Mutating a nanobody against an ArsR/SmtB family metalloregulator

Target, an ArsR/SmtB family metalloregulator transcription factor from Chloroflexota: MNPVQLDADRLAAMLRALSNPVRLEIIRTLAHVGEQQCIDLTRETDLAQSTVSEHLRVLKDAGLIQPCGPGPRSGYCIRADALLWLKQALIAL

Starting nanobody, numbered sequentially along its chain: QVQLQESGGGLVQAGGSLRLSCAASGSGSSVLRDGWYRQAPGKQRELLASISRNGRTYYADSVKDRFTISRDNAKNTVYLQINSLKPEDTAVYYCNSIRARNADGLDHYWGQGTQVTVSS

Predicted complex (target, then binder):
Amino acid sequence: MNPVQLDADRLAAMLRALSNPVRLEIIRTLAHVGEQQCIDLTRETDLAQSTVSEHLRVLKDAGLIQPCGPGPRSGYCIRADALLWLKQALIAL
Amino acid sequence: QVQLQESGGGLVQAGGSLRLSCAASGSGSSVLRDGWYRQAPGKQRELLASISRNGRTYYADSVKDRFTISRDNAKNTVYLQINSLKPEDTAVYYCNSIRARNADGLDHYWGQGTQVTVSS
């Protein structure tokens, strides 16, 4: 077991961001395509754009996703390093 | 309400192929993701393949070289082509459709399943 203190504030923030089924599905969608793929999530659902934008803001503020994409259209991709950190933090509980 | 109906299962010899179909009927919100799962006796249901609203695909490592998911939007039907079948592929195969119910919820629709039995 690691003697180093767990970063409980970071873990709690990530868990709060993931405590919504729609946000979990957004994360699964981005994780399945990999961090090299930039996805416009407003085109992946019939939810209102403002609803999707708020979900994306919550996930971004928690450090789980990042803006990406070439040219004028913005999208989001998974932060694979953040997902790895989260998995390791949960194992260390 | 959305109803899903699988077809195309059956008994096949090892090395053979089947094409499973999943026809969707009824009304509801647009697809987020359609998928195929299987469940062998005594095991947990496992995701095999999925296809997003925009056609992006995912495959589990155990099947990625043998299985192919596709969708025909005109027929509201998702297909799973399953090749080079092995006895360990014997299971009930289920299709699934995930749709956003609202800002905070998902609807999951499942078919009744179709049996695939692979003999050696």

All structures and binding effects here are inferred by computation rather than measured.

1. Problem: Are S30G and L32F together predicted to reduce affinity relative to the starting design? Solution: No, they raise it, and this variant becomes the reference, the best design so far, on which further mutations are made. In CDR1, Leu32 rests against target Thr45, while Phe32 also reaches Glu25 and Leu47. Binder position 30 keeps its backbone hydrogen bond to target Asp46, which needs no side chain. The larger ring plausibly fills the site better, although the mutations are not tested separately.

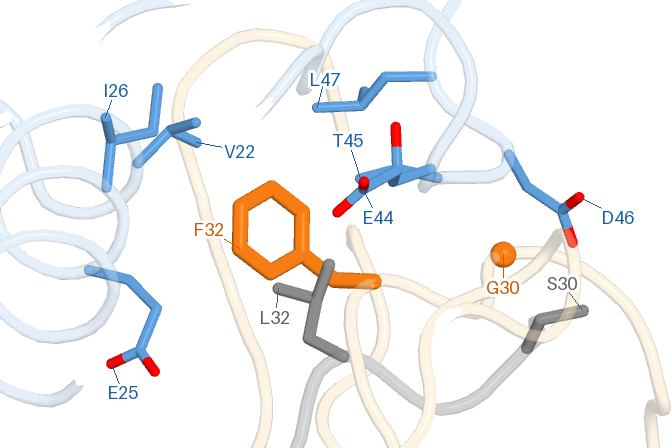
L32F and S30G near target Glu25, Thr45, Asp46 and Leu47, with old side chains gray, new ones orange and target residues blue. In every panel, a dashed line is a polar contact in that particular model; the text goes by what most predictions agree on, which may be fewer bonds.

2. Problem: Does S52Y improve predicted binding? Solution: No, it makes binding worse. Ser52 in CDR2 sits against target Glu44, whereas tyrosine gives up that contact and hydrogen-bonds to Thr29. The exchange suggests that a small residue beside Glu44 suits this spot better than a long aromatic one.

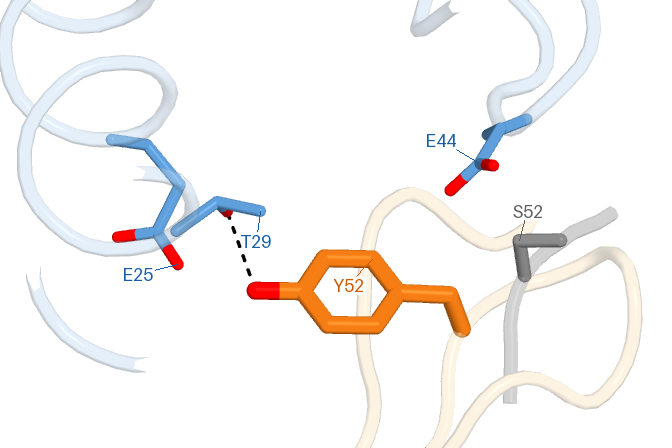
S52Y with target Glu25, Thr29 and Glu44.

3. Problem: How does the N54F variant fare against the reference? Solution: It fares far worse in the prediction. Asn54 in CDR2 hydrogen-bonds to the backbone of target Arg43 and lies against Arg43 and Glu44. With phenylalanine, the nanobody cannot be placed reliably. The ring cannot replace the amide's hydrogen bond, which may be an important anchor.

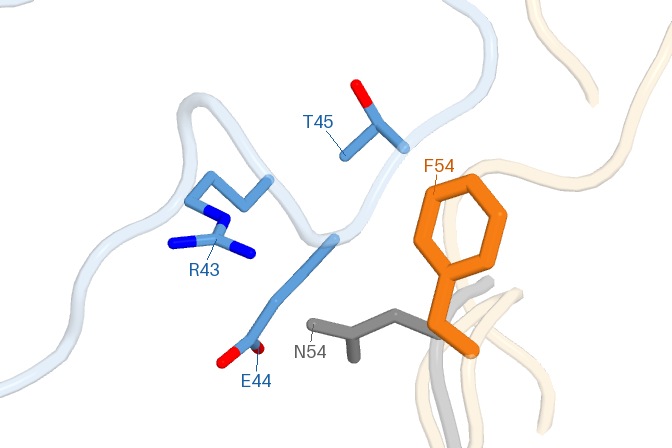
N54F with target Arg43, Glu44 and Thr45.

4. Problem: Does Y58G reduce the computed affinity? Solution: No, it raises it, and the mutation is kept. Tyr58 in CDR2 only grazes target Val33, and glycine is similarly marginal beside His32 and Val33. Elsewhere, binder Phe32 gains contact with target Ile26, binder Arg33 meets Thr29, and binder Ser50 hydrogen-bonds to His32. Binder Arg33 loses its salt bridge to Glu25, and binder Arg53 and Asn54 lose packing against Thr45 and Glu44, respectively. Removing the ring may let the nanobody settle differently.

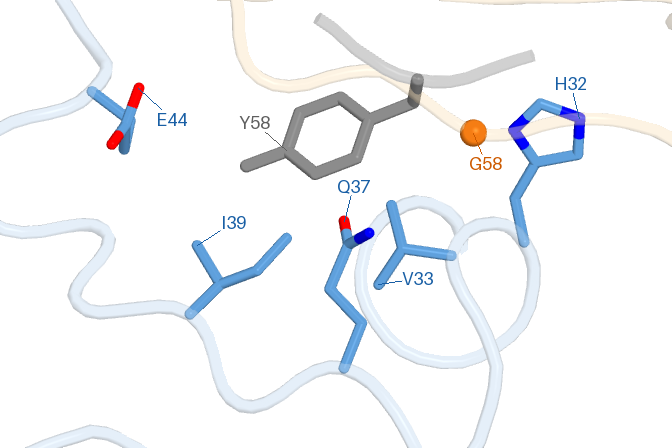
Y58G with target His32, Val33, Gln37, Ile39 and Glu44.

5. Problem: Does T57A improve modelled binding? Solution: No, it is roughly neutral, so Thr57 stays. This CDR2 threonine brushes target Val33 and Gln37, and alanine still brushes Gln37. Its hydroxyl apparently contributes little.

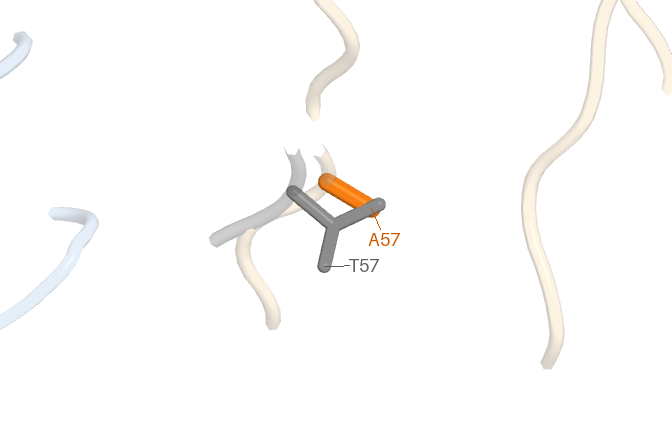
T57A, with no target residue near enough to draw.

6. Problem: How does R53K compare with the reference? Solution: It is predicted to fare about equally and is not adopted. Either side chain forms a salt bridge from CDR2 to target Asp46, suggesting that positive charge matters more here than the group carrying it.

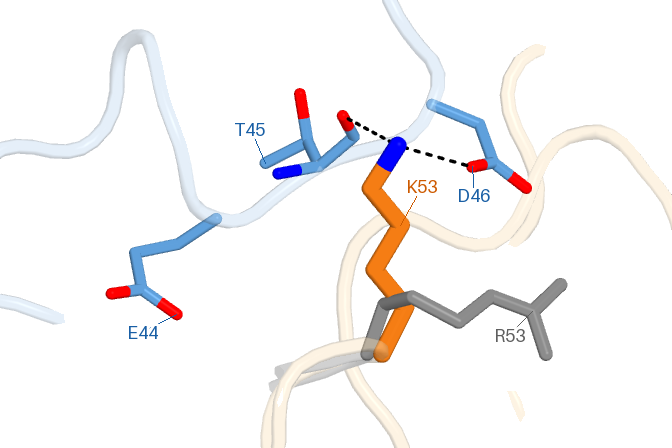
R53K with target Glu44, Thr45 and Asp46.

7. Problem: Do S29E and T57M reduce predicted affinity? Solution: Yes, they reduce it greatly. Binder position 29 still only skims target Asp46, and Met57 skims Val33. Binder Arg33 regains its salt bridge to Glu25 but approaches the like-charged target Arg28, while binder Arg53 adds a backbone hydrogen bond with Glu44. The new glutamate might be repelled by Asp46, but the contacts do not explain so large a loss.

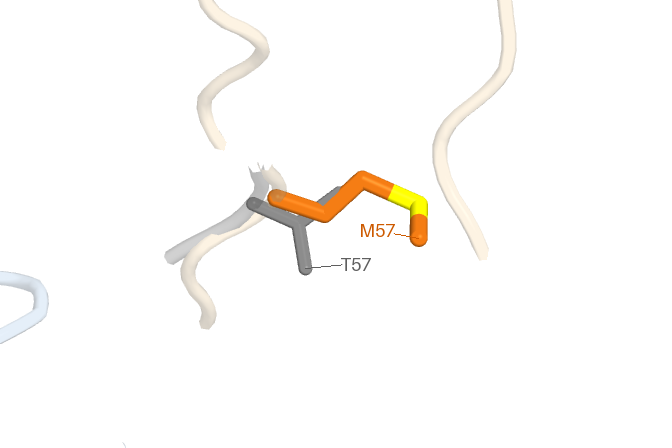
T57M, with no target residue close enough to show.

8. Problem: Do I98V, R101N and A103R in CDR3 improve computed binding? Solution: No, they make it worse. Val98 preserves contact with target Glu25, and binder position 101 has no stable partner either way. Arg103 loses the backbone hydrogen bond that alanine makes to target His55. Binder Val31 also loses its hydrogen bonds to Asp46, and Phe32 leaves target Leu47. In return, binder Arg33 pairs with Glu25, though near target Arg28, which the binder's own Leu47 now touches. No single mutation can be blamed.

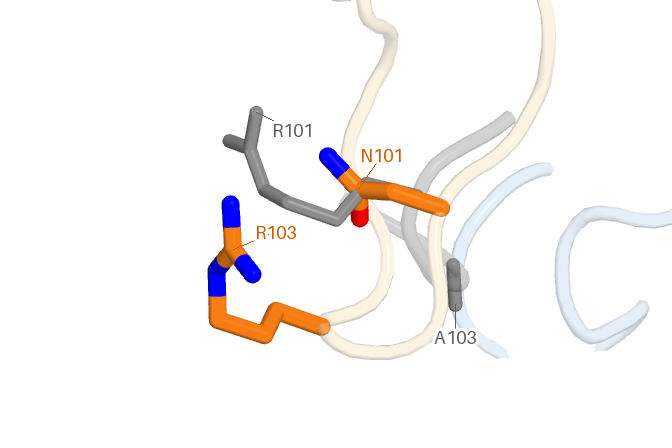
A103R and R101N, with the old binder laid onto the new pose and no target residue near enough to draw.

9. Problem: How does a variant with S29G, S52T and R101N fare against the reference? Solution: It fares better in the prediction, and all three mutations are carried forward. Thr52 keeps serine's hydrogen bond to target Glu44, while neither Gly29 nor Asn101 holds a steady contact. Binder Arg33 gains a salt bridge to target Glu25 and a hydrogen bond to its backbone, despite nearing Arg28. These gains may outweigh the hydrogen bonds lost from binder Val31 to Asp46 and from binder Ala103 to His55, but the credit belongs to the combination.

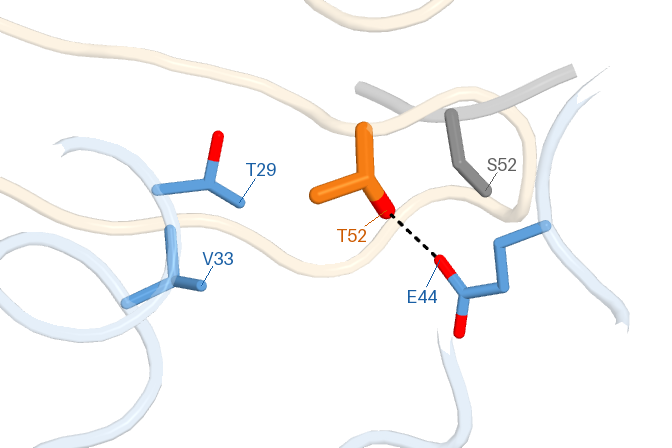
S52T with target Thr29, Val33 and Glu44.

10. Problem: Are S50D, I98F and L106G expected to reduce affinity? Solution: Yes, by a large margin. Asp50 retains the hydrogen bond to target His32, and Phe98 extends from Glu25 to Pro21 and Val22. Gly106, however, gives up leucine's packing against target Val22, Glu25 and Leu47. Despite some new contacts elsewhere, binder Gly30 and Arg33 also lose hydrogen bonds. Uncovering the nonpolar surface under Leu106 is a plausible cause, though not an isolated one.

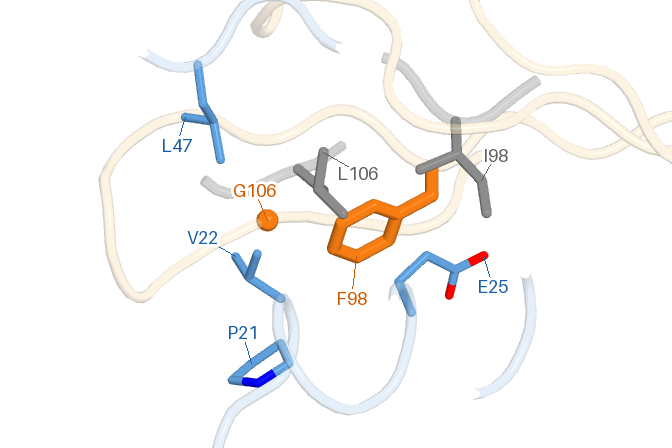
I98F and L106G with target Pro21, Val22, Glu25 and Leu47.

11. Problem: Does N102S improve predicted binding? Solution: No, it makes binding worse. Asn102 in CDR3 has no lasting contact, and serine only grazes target Leu47. Binder Ala103 and Asp104 gain hydrogen bonds to target His55 and Asn20, but binder Arg33 and Ala60 lose theirs to the Glu25 backbone and His32, and binder Arg56 leaves Ile39. A residue with no partner of its own may still influence how the nanobody sits.

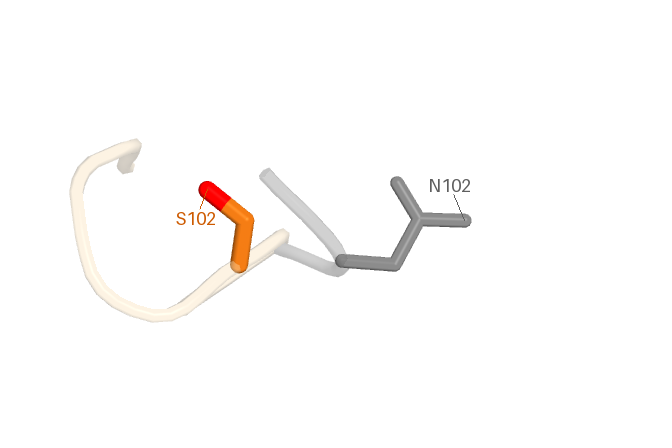
N102S, with the old binder laid onto the new pose and no target residue close enough to show.

12. Problem: How do F32T, S50N and D104N together compare with the reference? Solution: They are predicted to fare far worse, with no dependable bound arrangement. In the reference, Phe32 lies against target Glu25, Ile26 and Thr45, while Ser50 and Asp104 hydrogen-bond to target His32 and Thr51. Threonine probably cannot fill the ring's space, although either polar substitution could also contribute.

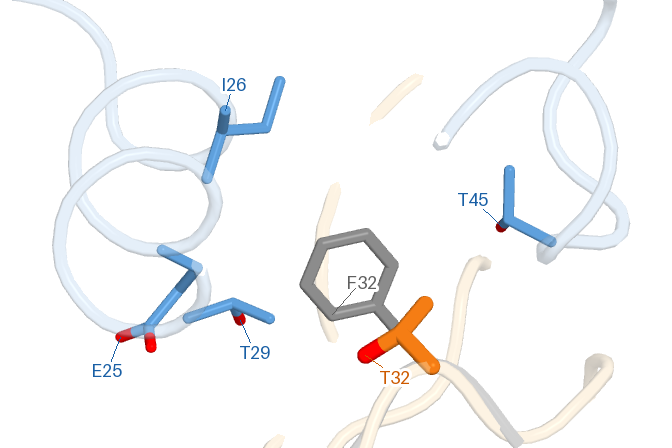
F32T laid onto the earlier design's pose, with target Glu25, Ile26, Thr29 and Thr45.

13. Problem: Do G29I, R53K and L106N reduce modelled affinity? Solution: Yes, sharply, and the variant has no convincing placement. In the reference, Gly29 has no stable partner, and Arg53 touches target Glu44 and Thr45 while pairing with Asp46. R53K alone is neutral on an earlier reference, so suspicion falls on the other mutations. Isoleucine may restrict CDR1, and Asn106 would put a polar amide where leucine covers target Val22 and Leu47.

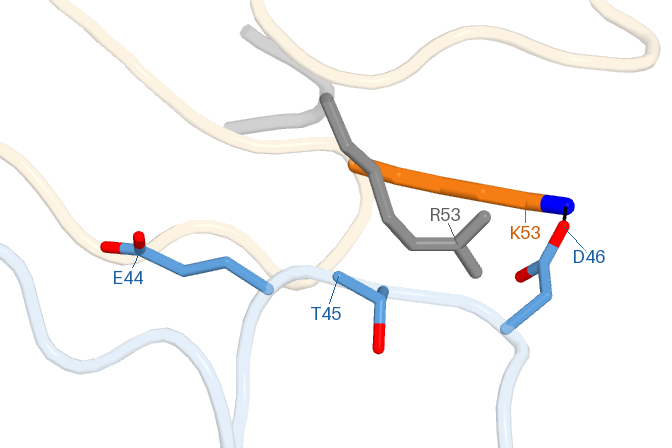
R53K beside target Glu44, Thr45 and Asp46.

14. Problem: Do G58R, A100L and L106R improve computed binding? Solution: No, they make it far worse, and no reliable complex emerges. In the reference, Gly58 lies at the fringe of target His32 and Val33, Ala100 fits against Asp46 and Leu47, and Leu106 covers a partly nonpolar patch. Every mutation adds bulk, so crowding or buried charge could be responsible.

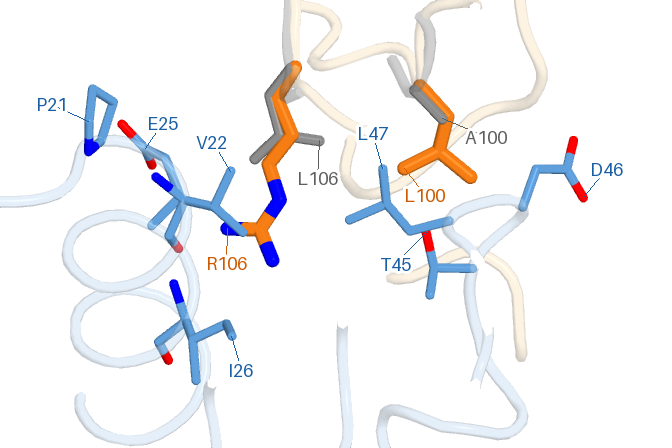
L106R and A100L laid onto the earlier design's pose, with target Val22, Glu25, Asp46 and Leu47.

15. Problem: How does the variant with Y59A and I98F fare against the reference? Solution: It fares worse in the prediction. Binder position 59 still brushes target His32, and position 98 still rests on Glu25, so the ring adds no partner. Meanwhile, binder Ala60 and His108 lose their hydrogen bonds to those same target residues. The size changes may disturb these neighbours.

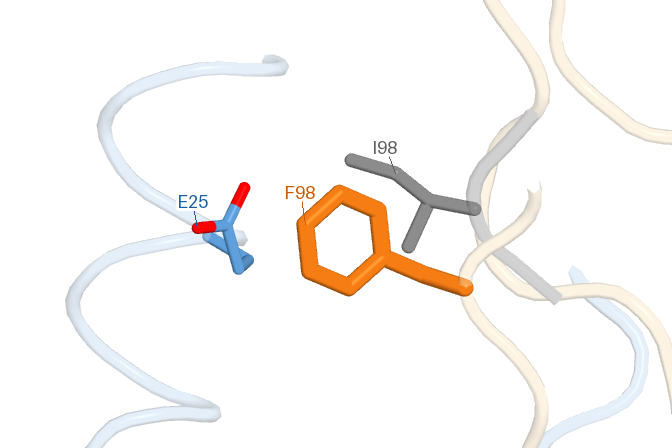
I98F with target Glu25.

16. Problem: Do F32L and G58N reduce predicted affinity? Solution: Yes, greatly, leaving the binding mode uncertain. Leucine removes the ring that meets target Glu25, Ile26 and Thr45, and asparagine restores a side chain near target His32 and Val33. The result agrees with trials 1 and 4, without showing which mutation costs more.

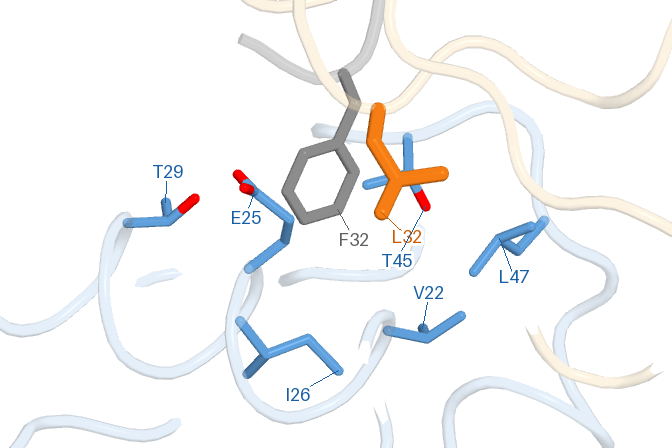
F32L with target Glu25, Ile26, Thr45 and their neighbours.

The best design is that of trial 9, carrying S29G, S30G, L32F, S52T, Y58G and R101N. It is predicted to bind far better than the start, with moderate confidence in its modelled interface.

Final sequence: QVQLQESGGGLVQAGGSLRLSCAASGSGGGVFRDGWYRQAPGKQRELLASITRNGRTGYADSVKDRFTISRDNAKNTVYLQINSLKPEDTAVYYCNSIRANNADGLDHYWGQGTQVTVSS

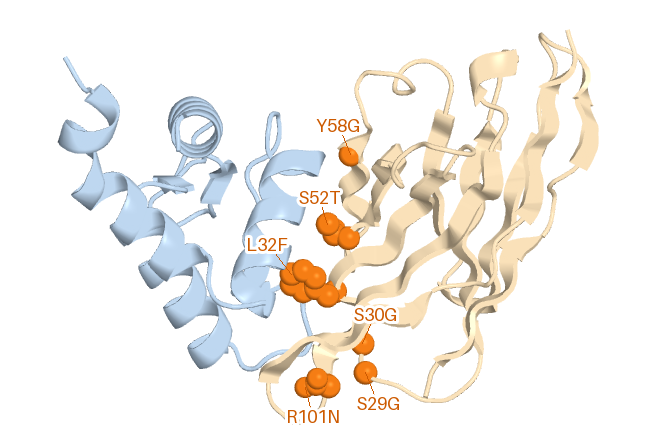
The final complex, with the target pale blue, the binder pale orange and side chains that differ from the start as orange spheres.

The predictions favor a binder that engages both the target helix around Glu25 and the acidic loop from Glu44 to Leu47. In CDR1, they favor an aromatic Phe32 spanning the two, Arg33 pairing with Glu25, and a backbone hydrogen bond from position 30 to Asp46. In CDR2, they favor Ser50 bonded to target His32, a small hydroxyl residue at 52 for Glu44, a positive charge at 53 for Asp46, Asn54 for the Arg43 backbone, and glycine at 58. In CDR3, they favor keeping nonpolar Ile98, Ala100 and Leu106 over target Val22, Glu25 and Leu47, along with Asn102.

Single mutations argue against aromatic rings at binder positions 52 and 54. Combined mutations suggest, less directly, avoiding smaller residues at 32, larger ones at 58 or 98, and glycine or polar residues at 106.